Target, a bacterial DUF4170 domain-containing protein (possibly a single domain of it): MTRYWVVGGEYQDTQFDQPAPGTAVRRFGPYDSREDAKAKWQELAWSTVDNAHARFRIEAEKDQSPQSFWVVGGSYRDTSFREPASGKEQWFGPFESYDEAKAEWQKRAWATVDDAMSRFRIEILNGTERPKGA

Starting antibody Fv: VH: QVQLQQSGAELMKPGASVKISCKSTGYTSSYDTIEWIKQRPGHGLEWIGEIIPAFSFANYNEKFKGKATFTADTSSNTAYMQLSSLTFEDSAVYYCARVGQTRSPGIMAYWGQGTSVTVSS VL: DIVMTQSPSSLSASLGGRVTITCKASQDIERYLGWYQHRPGKGPRLLIHYGSRLHPGIPSRFSGGGSGRDYSFNISNLEPEDIATYYCLQVSKGNTFGGGTKLEIK

The two are predicted to dock like this:
């Protein structure tokens, strides 16, 4: 679940990198949706419309859900690698670590190195995402 | 045909931060891994870490955690490395590299020209 | 972490001669290893990948071999442009460069 914050305040100048003397960057939230954060952002933006040194932005909270790593690809119809030859890309995984996925990727890439129509990539899914075509 | 162009040399003071860019041209994909490498004068090549731009997924050599931060802008095909809290030991040439896809899978096949960072008082 | 031990750290050879450089990995790296040439003022250049596979456009006087933990790299018929530092790189787990071998031609 992604949470959102509205972050900002009054800054020393219009570079918006250092807070004005005697002030600190302010944080409002968390909000469960970007729309709720936007509502707060608009309120703050309008309340400070006459202050050229005031600026606010919406920040998404860092996603802390476990990642899964996948090796995806196979044989394609041509070297644009847009259309799988068999209709669907192959998905190998999930892997808990990048290192495990990289090892599988290397294995498959080298096994098909002489096939110009084969290509593989690493896909990283967040914990609730499901593989396409699974 | 893939080419990597790095930003120019930097002269920095201790304690500052610097951001180095690496722009890819030619056929590229945001799924391709971009590698970062350090070479101090009189020393060999040292792997700093890597980023997959499509996911903003960075994997760091433990030695450089807290020192280096990777970002990427997929719309401009540009990867960035920021070095923080610079010390004299950060004086080096820094390279970016792109991992090969077809004839050299998994190996750093394409390299930038290098960016010299000099940290002096 | 995989440690790469590259030998020798420097060597000197004659034009037209032959040199051998070795890398030993701290564990089996399954030939996921490349060899690079690094000339001053330029980016490194890939010569050999997958332990022994010649990169396109590289002269056949460059060669590599080995498996498991033990890898070798050879240059035959040395030319003046071969003056460089040479590195192995393992990419099996993480990425680790060997310490480098500085080649001079006397």
């Amino acid at each position: 679940m992604t949470r959102y914050w509205v972050v900002g305040g009054e800054y020393q100048d219009t570079q918006f990198d250092q807070p004005a003397p005697g002030t600190a960057v302010r944080r409002f939230g968390p909000y469960d949706s970007r729309e709720d954060a936007k509502a707060k952002w608009q309120e703050l933006a309008w309340s400070t419309v006459d202050n050229a040194h005031a600026r606010f932005r919406i920040e998404a909270e860092k996603d802390q859900s476990p990642q899964s790593f996948w090796v995806v690809g196979g044989s394609y119809r041509d070297t644009s690698f847009r259309e799988p030859a068999s209709g669907k890309e192959q998905w190998f995984g999930p892997f808990e670590s990048y290192d495990e996925a990289k090892a599988e990727w290397q294995k498959r890439a080298w096994a098909t190195v002489d096939d110009a129509m084969s290509r593989f990539r690493i896909e990283i899914l967040n914990g609730t995402e499901r593989p396409k075509g699974a | 045909q893939v080419q990597l162009q790095q930003s120019g040399a930097e002269l920095m003071k201790p304690g500052a931060s610097v951001k180095i860019s690496c722009k890819s041209t030619g056929y590229t994909s945001s799924y391709d891994t971009i590698e970062w490498i350090k070479q101090r004068p009189g020393h060999g090549l040292e792997w700093i870490g890597e980023i997959i731009p499509a996911f903003s997924f960075a994997n760091y050599n433990e030695k450089f955690k807290g020192k280096a931060t990777f970002t990427a802008d997929t719309s401009s095909n540009t990867a960035y490395m920021q070095l923080s809290s610079l010390t004299f030991e950060d004086s080096a040439v820094y390279y970016c590299a792109r991992v090969g896809q077809t004839r050299s899978p998994g190996i750093m096949a394409y390299w930038g020209q290098g960016t010299s960072v000099t940290v002096s008082s | 972490d995989i440690v790469m031990t590259q030998s020798p750290s420097s060597l000197s050879a004659s034009l037209g001669g032959r040199v051998t450089i070795t890398c030993k990995a701290s564990q089996d790296i399954e030939r996921y290893l490349g060899w690079y040439q690094h000339r001053p003022g330029k980016g490194p250049r890939l010569l050999i990948h997958y332990g022994s596979r010649l990169h396109p456009g590289i002269p056949s006087r460059f060669s590599g071999g080995g498996s498991g933990r033990d890898y070798s790299f050879n240059i035959s018929n040395l030319e003046p442009e071969d003056i460089a530092t040479y590195y192995c790189l393992q990419v099996s787990k993480g990425n680790t460069f060997g310490g480098g071998t500085k080649l001079e031609i006397k």

The site included a helical stretch of the target from Tyr98 to Trp110, a loop bearing Val113, Asp114 and Arg119, and a strand from Phe120 to Ile124, together with Phe69 and Phe81. Numbering is sequential along each chain. Antibody residues are prefixed VH or VL, and unprefixed residues belong to the target. All structures and effects on binding were computed, and none was measured.

## Mutant 1: VH S104P

VH Ser104, in CDR-H3, only grazed Trp110. Applied to the starting design, S104P yielded a binder of equivalent predicted strength and was not kept. The proline rested against Trp110, and VH Gln101 gained a hydrogen bond to Arg119, but neither brought a clear benefit.

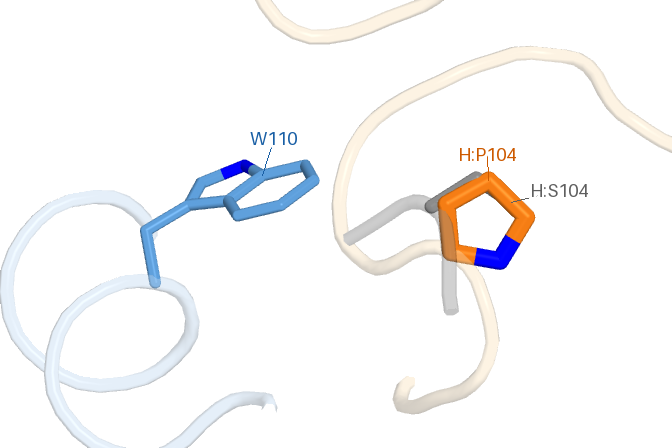
VH S104P beside Trp110, with the old side chain in gray, the new one in orange and target residues in blue. Dashes in these pictures mark polar contacts in a single prediction; the text follows the consensus of the predictions, so the two can differ.

## Mutant 2: VH F55H

VH Phe55, in CDR-H2, lay against Glu123 and Ile124. The F55H complex was predicted to be tighter than the starting one, making this the best design so far. Histidine preserved both contacts and added hydrogen bonds to Glu123 and the Ile124 backbone, while VH Ile52 came to rest on Ile122. The imidazole probably suited this strand because it offered polar partners while remaining a flat ring.

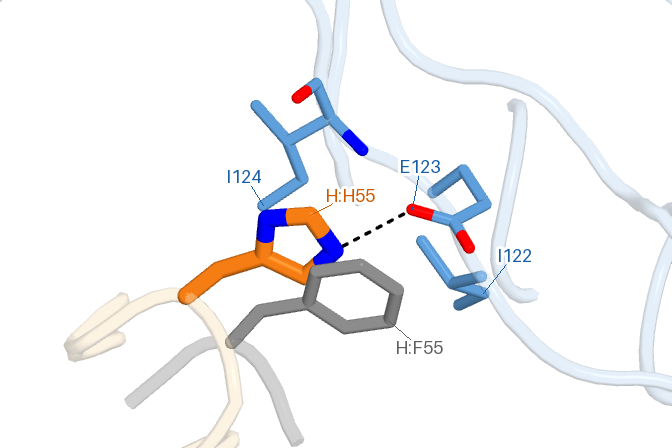
VH F55H with Ile122, Glu123 and Ile124.

## Mutant 3: VH Y31Q

VH Tyr31, in CDR-H1, spanned Arg121 and Glu123 and hydrogen-bonded to the latter. Versus the best design so far, Y31Q was predicted to bind worse and was discarded. Glutamine retained only the Arg121 contact, and the hydrogen bonds from VH Tyr27 to Arg119 and from VH His55 to the Ile124 backbone disappeared. The reach and rigidity of tyrosine were probably needed to engage both charged residues.

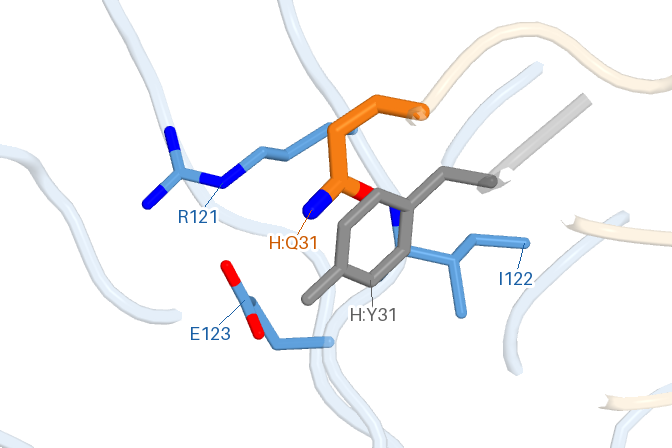
VH Y31Q with Arg121, Ile122 and Glu123.

## Mutant 4: VH H55Y + VH G100E + VL S92I

VH His55 bonded to Glu123 and the Ile124 backbone, whereas VH Gly100 and VL Ser92 merely brushed Trp105 and Gln106, respectively. Together, the mutations yielded a looser predicted binder and were dropped. VH Tyr55 kept the Glu123 bond but not the backbone bond, and the other new residues remained peripheral. VH Tyr31 also lost Glu123, and VH Tyr27 its bond to Arg119. A larger ring may have disturbed the strand contacts, although no mutation was isolated.

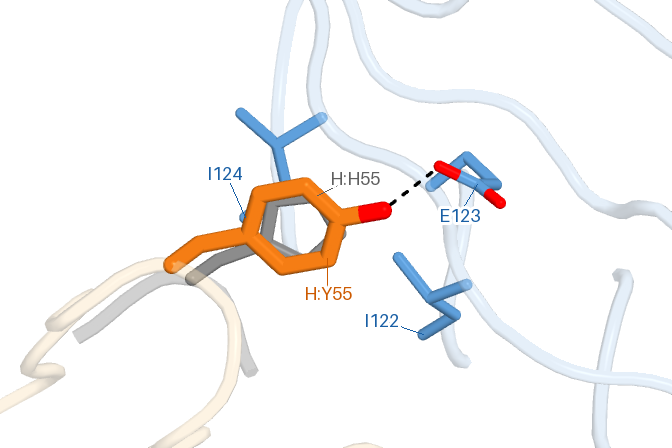
VH H55Y with Ile122, Glu123 and Ile124.

## Mutant 5: VL V91T

In the best design so far, VL Val91 of CDR-L3 made only slight contact with Lys102 and Gln106. The V91T complex was modelled as about equally tight, and valine was retained. Threonine hydrogen-bonded to Gln106 through both backbone and side chain. These bonds may have done little more than replace bonds to water.

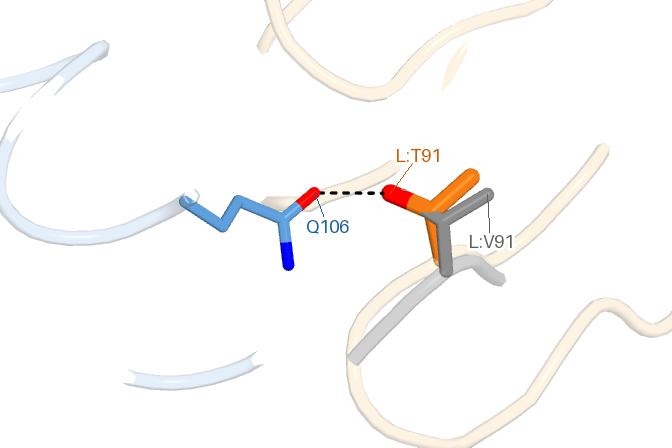
VL V91T beside Gln106.

## Mutant 6: VH R103Y

VH Arg103, in CDR-H3, skirted Trp110 and Val113. R103Y was predicted to bind about as well as the best design so far and was not adopted. Tyrosine stayed just as marginal, suggesting that neither a charge nor a ring mattered much here.

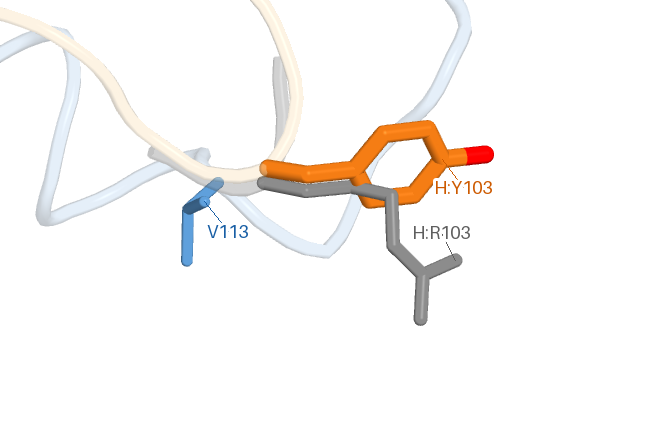
VH R103Y near Val113.

## Mutant 7: VH R103V + VL H49V + VL Y50W

VH Arg103 lay at the interface rim, while framework residue VL His49 and CDR-L2 residue VL Tyr50 both leaned on Trp110. The combination yielded an equivalent binder in the prediction and was set aside. VL Val49 and VL Trp50 maintained the Trp110 contacts, and VH Val103 stayed at the rim. This side of the indole appeared to accept differently shaped neighbours, though opposing effects could have cancelled.

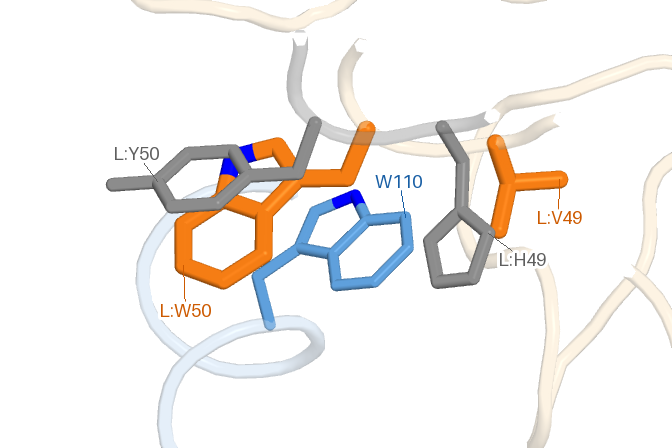
VL H49V + VL Y50W around Trp110.

## Mutant 8: VH G106H

VH Gly106, in CDR-H3, made glancing contact with Trp105 and Gln106. The G106H complex was expected to be about as tight as that of the best design so far, so glycine stayed. Histidine settled against both residues and added hydrogen bonding to the target backbone. The contacts did not explain the lack of improvement.

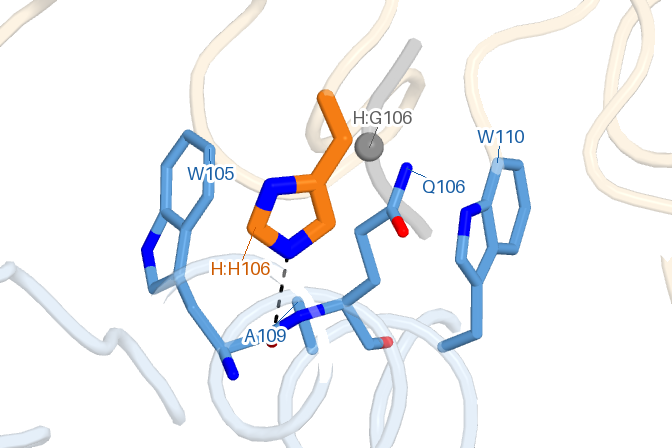
VH G106H with Trp105, Gln106, Ala109 and Trp110.

## Mutant 9: VH Q101S

VH Gln101, in CDR-H3, rested on Arg119. Versus the best design so far, Q101S showed similar computed binding and was not carried forward. Serine scarcely reached Trp105 or Arg119, and the bond from VH Tyr27 to Arg119 was lost. VH Thr102 moved against Arg119, perhaps compensating.

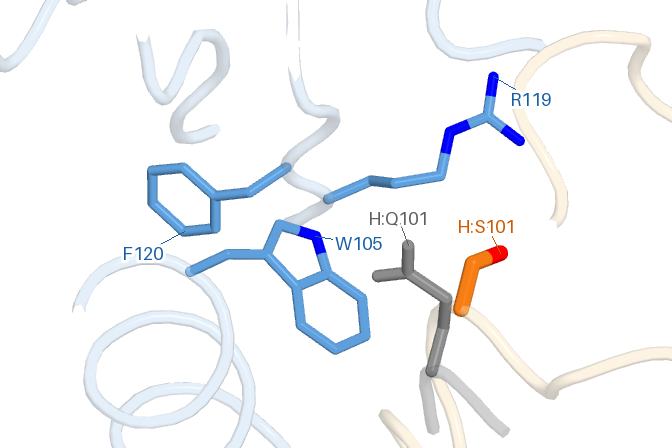
VH Q101S with Trp105, Arg119 and Phe120.

## Mutant 10: VH Y31E + VH P105M + VH G106F

VH Tyr31 bridged Arg121 and Glu123, and VH Gly106 lightly touched Trp105 and Gln106. VH Pro105 nestled among Trp105, Ala109, Trp110 and Val113, with its backbone hydrogen-bonded to Trp110. The mutations yielded a weaker predicted binder and were rejected. VH Glu31 formed a salt bridge with Arg121 but brought its negative charge close to Glu123. VH Met105 held no stable contact, while VH Phe106 met Trp105 and VH Thr102 met Phe81. Charge repulsion and loss of the proline's fit were both plausible causes.

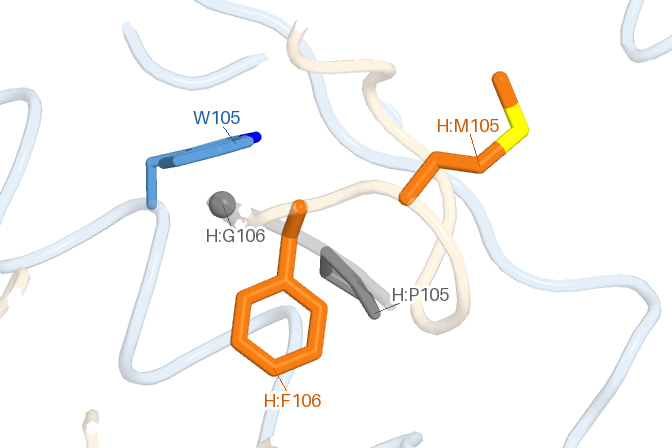
VH P105M + VH G106F near Trp105, with the old binder superposed on the new pose.

## Mutant 11: VH I107F

VH Ile107, in CDR-H3, had no persistent contact with the target. The I107F complex was predicted to be tighter, and this mutant, which also carried VH F55H, became the best design so far. Phenylalanine reached Trp110, while VH Ile52 gained contact with Tyr98 and VH Thr102 with Arg119. The longer, aromatic side chain probably covered indole surface that isoleucine could not.

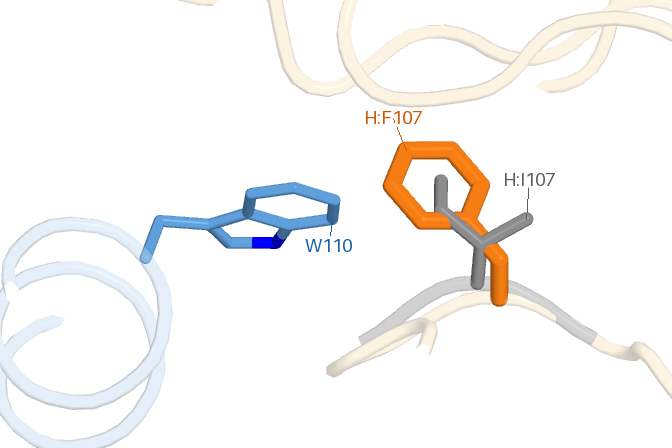
VH I107F beside Trp110.

## Mutant 12: VH I52S

VH Ile52, in CDR-H2, sat against Tyr98. I52S was predicted to bind worse than the best design so far and was discarded. Serine made no lasting contact, VH Glu50 left Tyr98, and VH His55 lost its bond to the Ile124 backbone, although VH Asn59 gained one to Asp99. Nonpolar bulk here probably supported the fit of the surrounding loop.

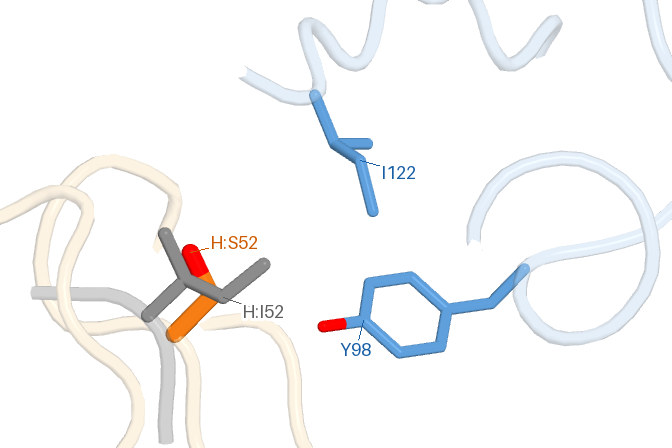
VH I52S with Tyr98 and Ile122.

## Mutant 13: VH F57L + VH P105F + VL R53L

VH Phe57 contacted Phe69, Tyr98 and Ile124, and VH Pro105 fitted against Trp105, Ala109 and Trp110. VL Arg53 lay on Trp110 and formed a salt bridge with Asp114. The combination yielded a far looser predicted binder and was abandoned. The antibody could not be placed reliably, so new contacts could not be assigned. Shrinking an aromatic anchor, enlarging the proline and removing the salt bridge could each have contributed.

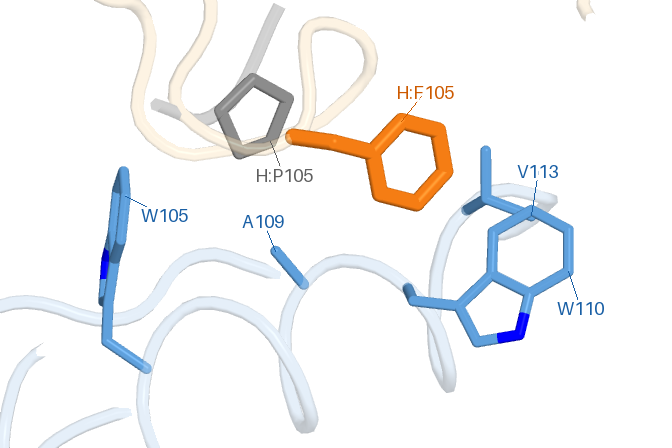
VH P105F with Trp105, Ala109, Trp110 and Val113.

## Mutant 14: VH I52M + VH Q101M + VL V91I

VH Ile52 touched Tyr98, VH Gln101 lay against Trp105 and Arg119, and the VL Val91 backbone bonded to Gln106. The mutant complex was predicted to be tighter, and all these mutations entered the best design so far. VH Met52 contacted Ile122 instead of Tyr98, VH Met101 extended to Arg121, and VL Ile91 added packing against Gln106 while keeping the backbone bond. VH Glu50 parted from Tyr98, and VL Arg53 from Trp110. Better nonpolar filling probably outweighed these losses, but the gain could not be assigned to one mutation.

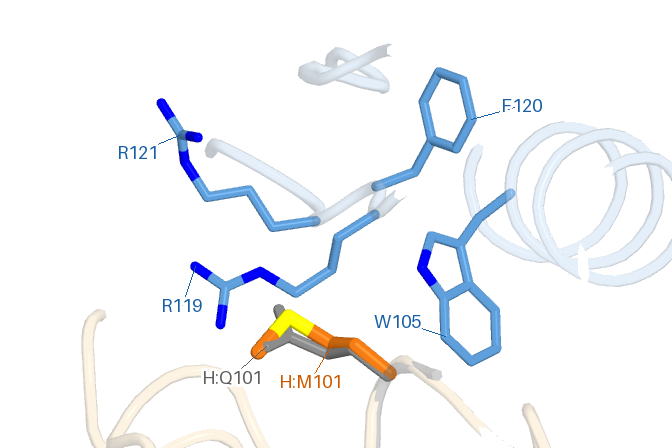
VH Q101M with Trp105, Arg119, Phe120 and Arg121.

## Mutant 15: VH M101Y

VH Met101 ran alongside Trp105, Arg119 and Arg121. Versus the best design so far, M101Y had weaker computed binding, and methionine was retained. Tyrosine gained Ala109 and a hydrogen bond to the Phe120 backbone but gave up Arg121, and VH Thr102 lost Arg119. Since glutamine and serine had also been accommodated, the rigid ring may have been too bulky for this space.

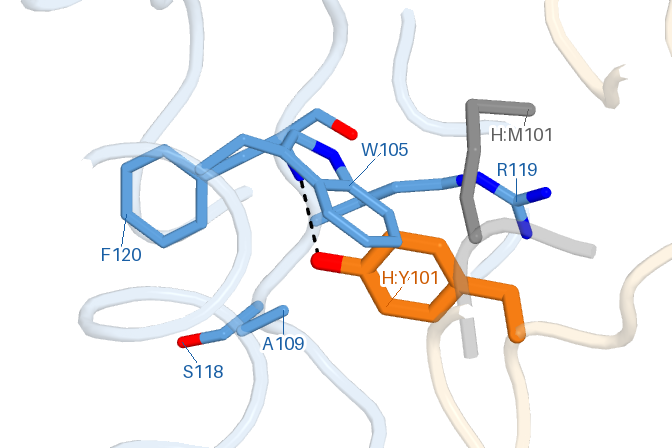
VH M101Y with Trp105, Ala109, Ser118, Arg119 and Phe120, with the old binder superposed on the new pose.

## Mutant 16: VL Y32I

VL Tyr32, in CDR-L1, lay across Gln106 and Trp110. Y32I yielded a much looser predicted binder and was not kept. Isoleucine lost Trp110 and hardly reached Gln106, and the backbone bond from VL Ile91 to Gln106 disappeared. The broad ring had probably both covered the helix and steadied the neighbouring CDR-L3.

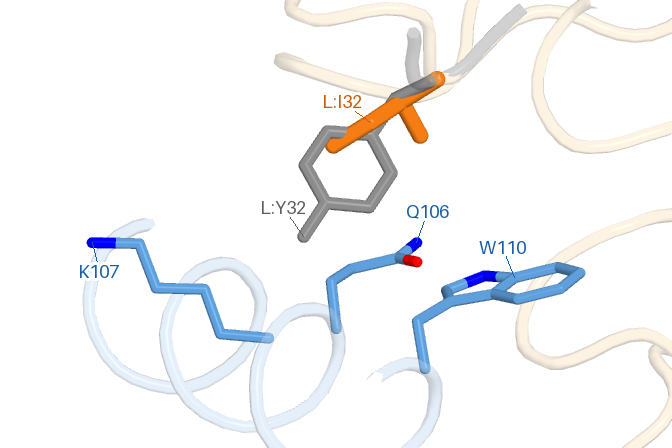
VL Y32I with Gln106, Lys107 and Trp110.

## Final design and preferences of the target

The best design overall was mutant 14, carrying VH I52M + VH F55H + VH Q101M + VH I107F + VL V91I. It was predicted to bind far better than the starting design, with a confidently modelled interface.

Final sequence: VH: QVQLQQSGAELMKPGASVKISCKSTGYTSSYDTIEWIKQRPGHGLEWIGEIMPAHSFANYNEKFKGKATFTADTSSNTAYMQLSSLTFEDSAVYYCARVGMTRSPGFMAYWGQGTSVTVSS VL: DIVMTQSPSSLSASLGGRVTITCKASQDIERYLGWYQHRPGKGPRLLIHYGSRLHPGIPSRFSGGGSGRDYSFNISNLEPEDIATYYCLQISKGNTFGGGTKLEIK

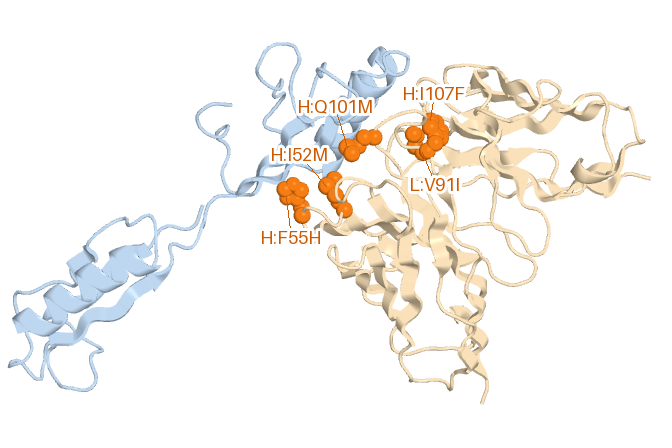
The final complex, with the target in pale blue, the binder in pale orange and side chains that differ from the start as orange spheres.

On the helix, the predictions favored surrounding Trp110 with rings, notably VL Tyr32 and VH Phe107. The compact VH Pro105 also sat there, though it was replaced only alongside other mutations. On the strand, they favored VH Tyr31 across Arg121 and Glu123, and a small polar ring, VH His55, bonded to Glu123 and the Ile124 backbone. Flexible nonpolar side chains at VH 52 and VH 101, with isoleucine at VL 91, were favored as a group. VH Phe57 against Phe69, Tyr98 and Ile124, and the salt bridges from VL Arg53 to Asp114 and VH Glu50 to Lys102, rounded out the interface but were not tested individually.

The predictions argued against removing the ring at VL 32 or VH 31, shrinking VH 52 to serine, or placing tyrosine at VH 101, and less conclusively against an acid near Glu123 or a large residue at VH 105. Changes at VH 103 and VH 104, and extra hydrogen bonds around Gln106, offered no clear predicted gain.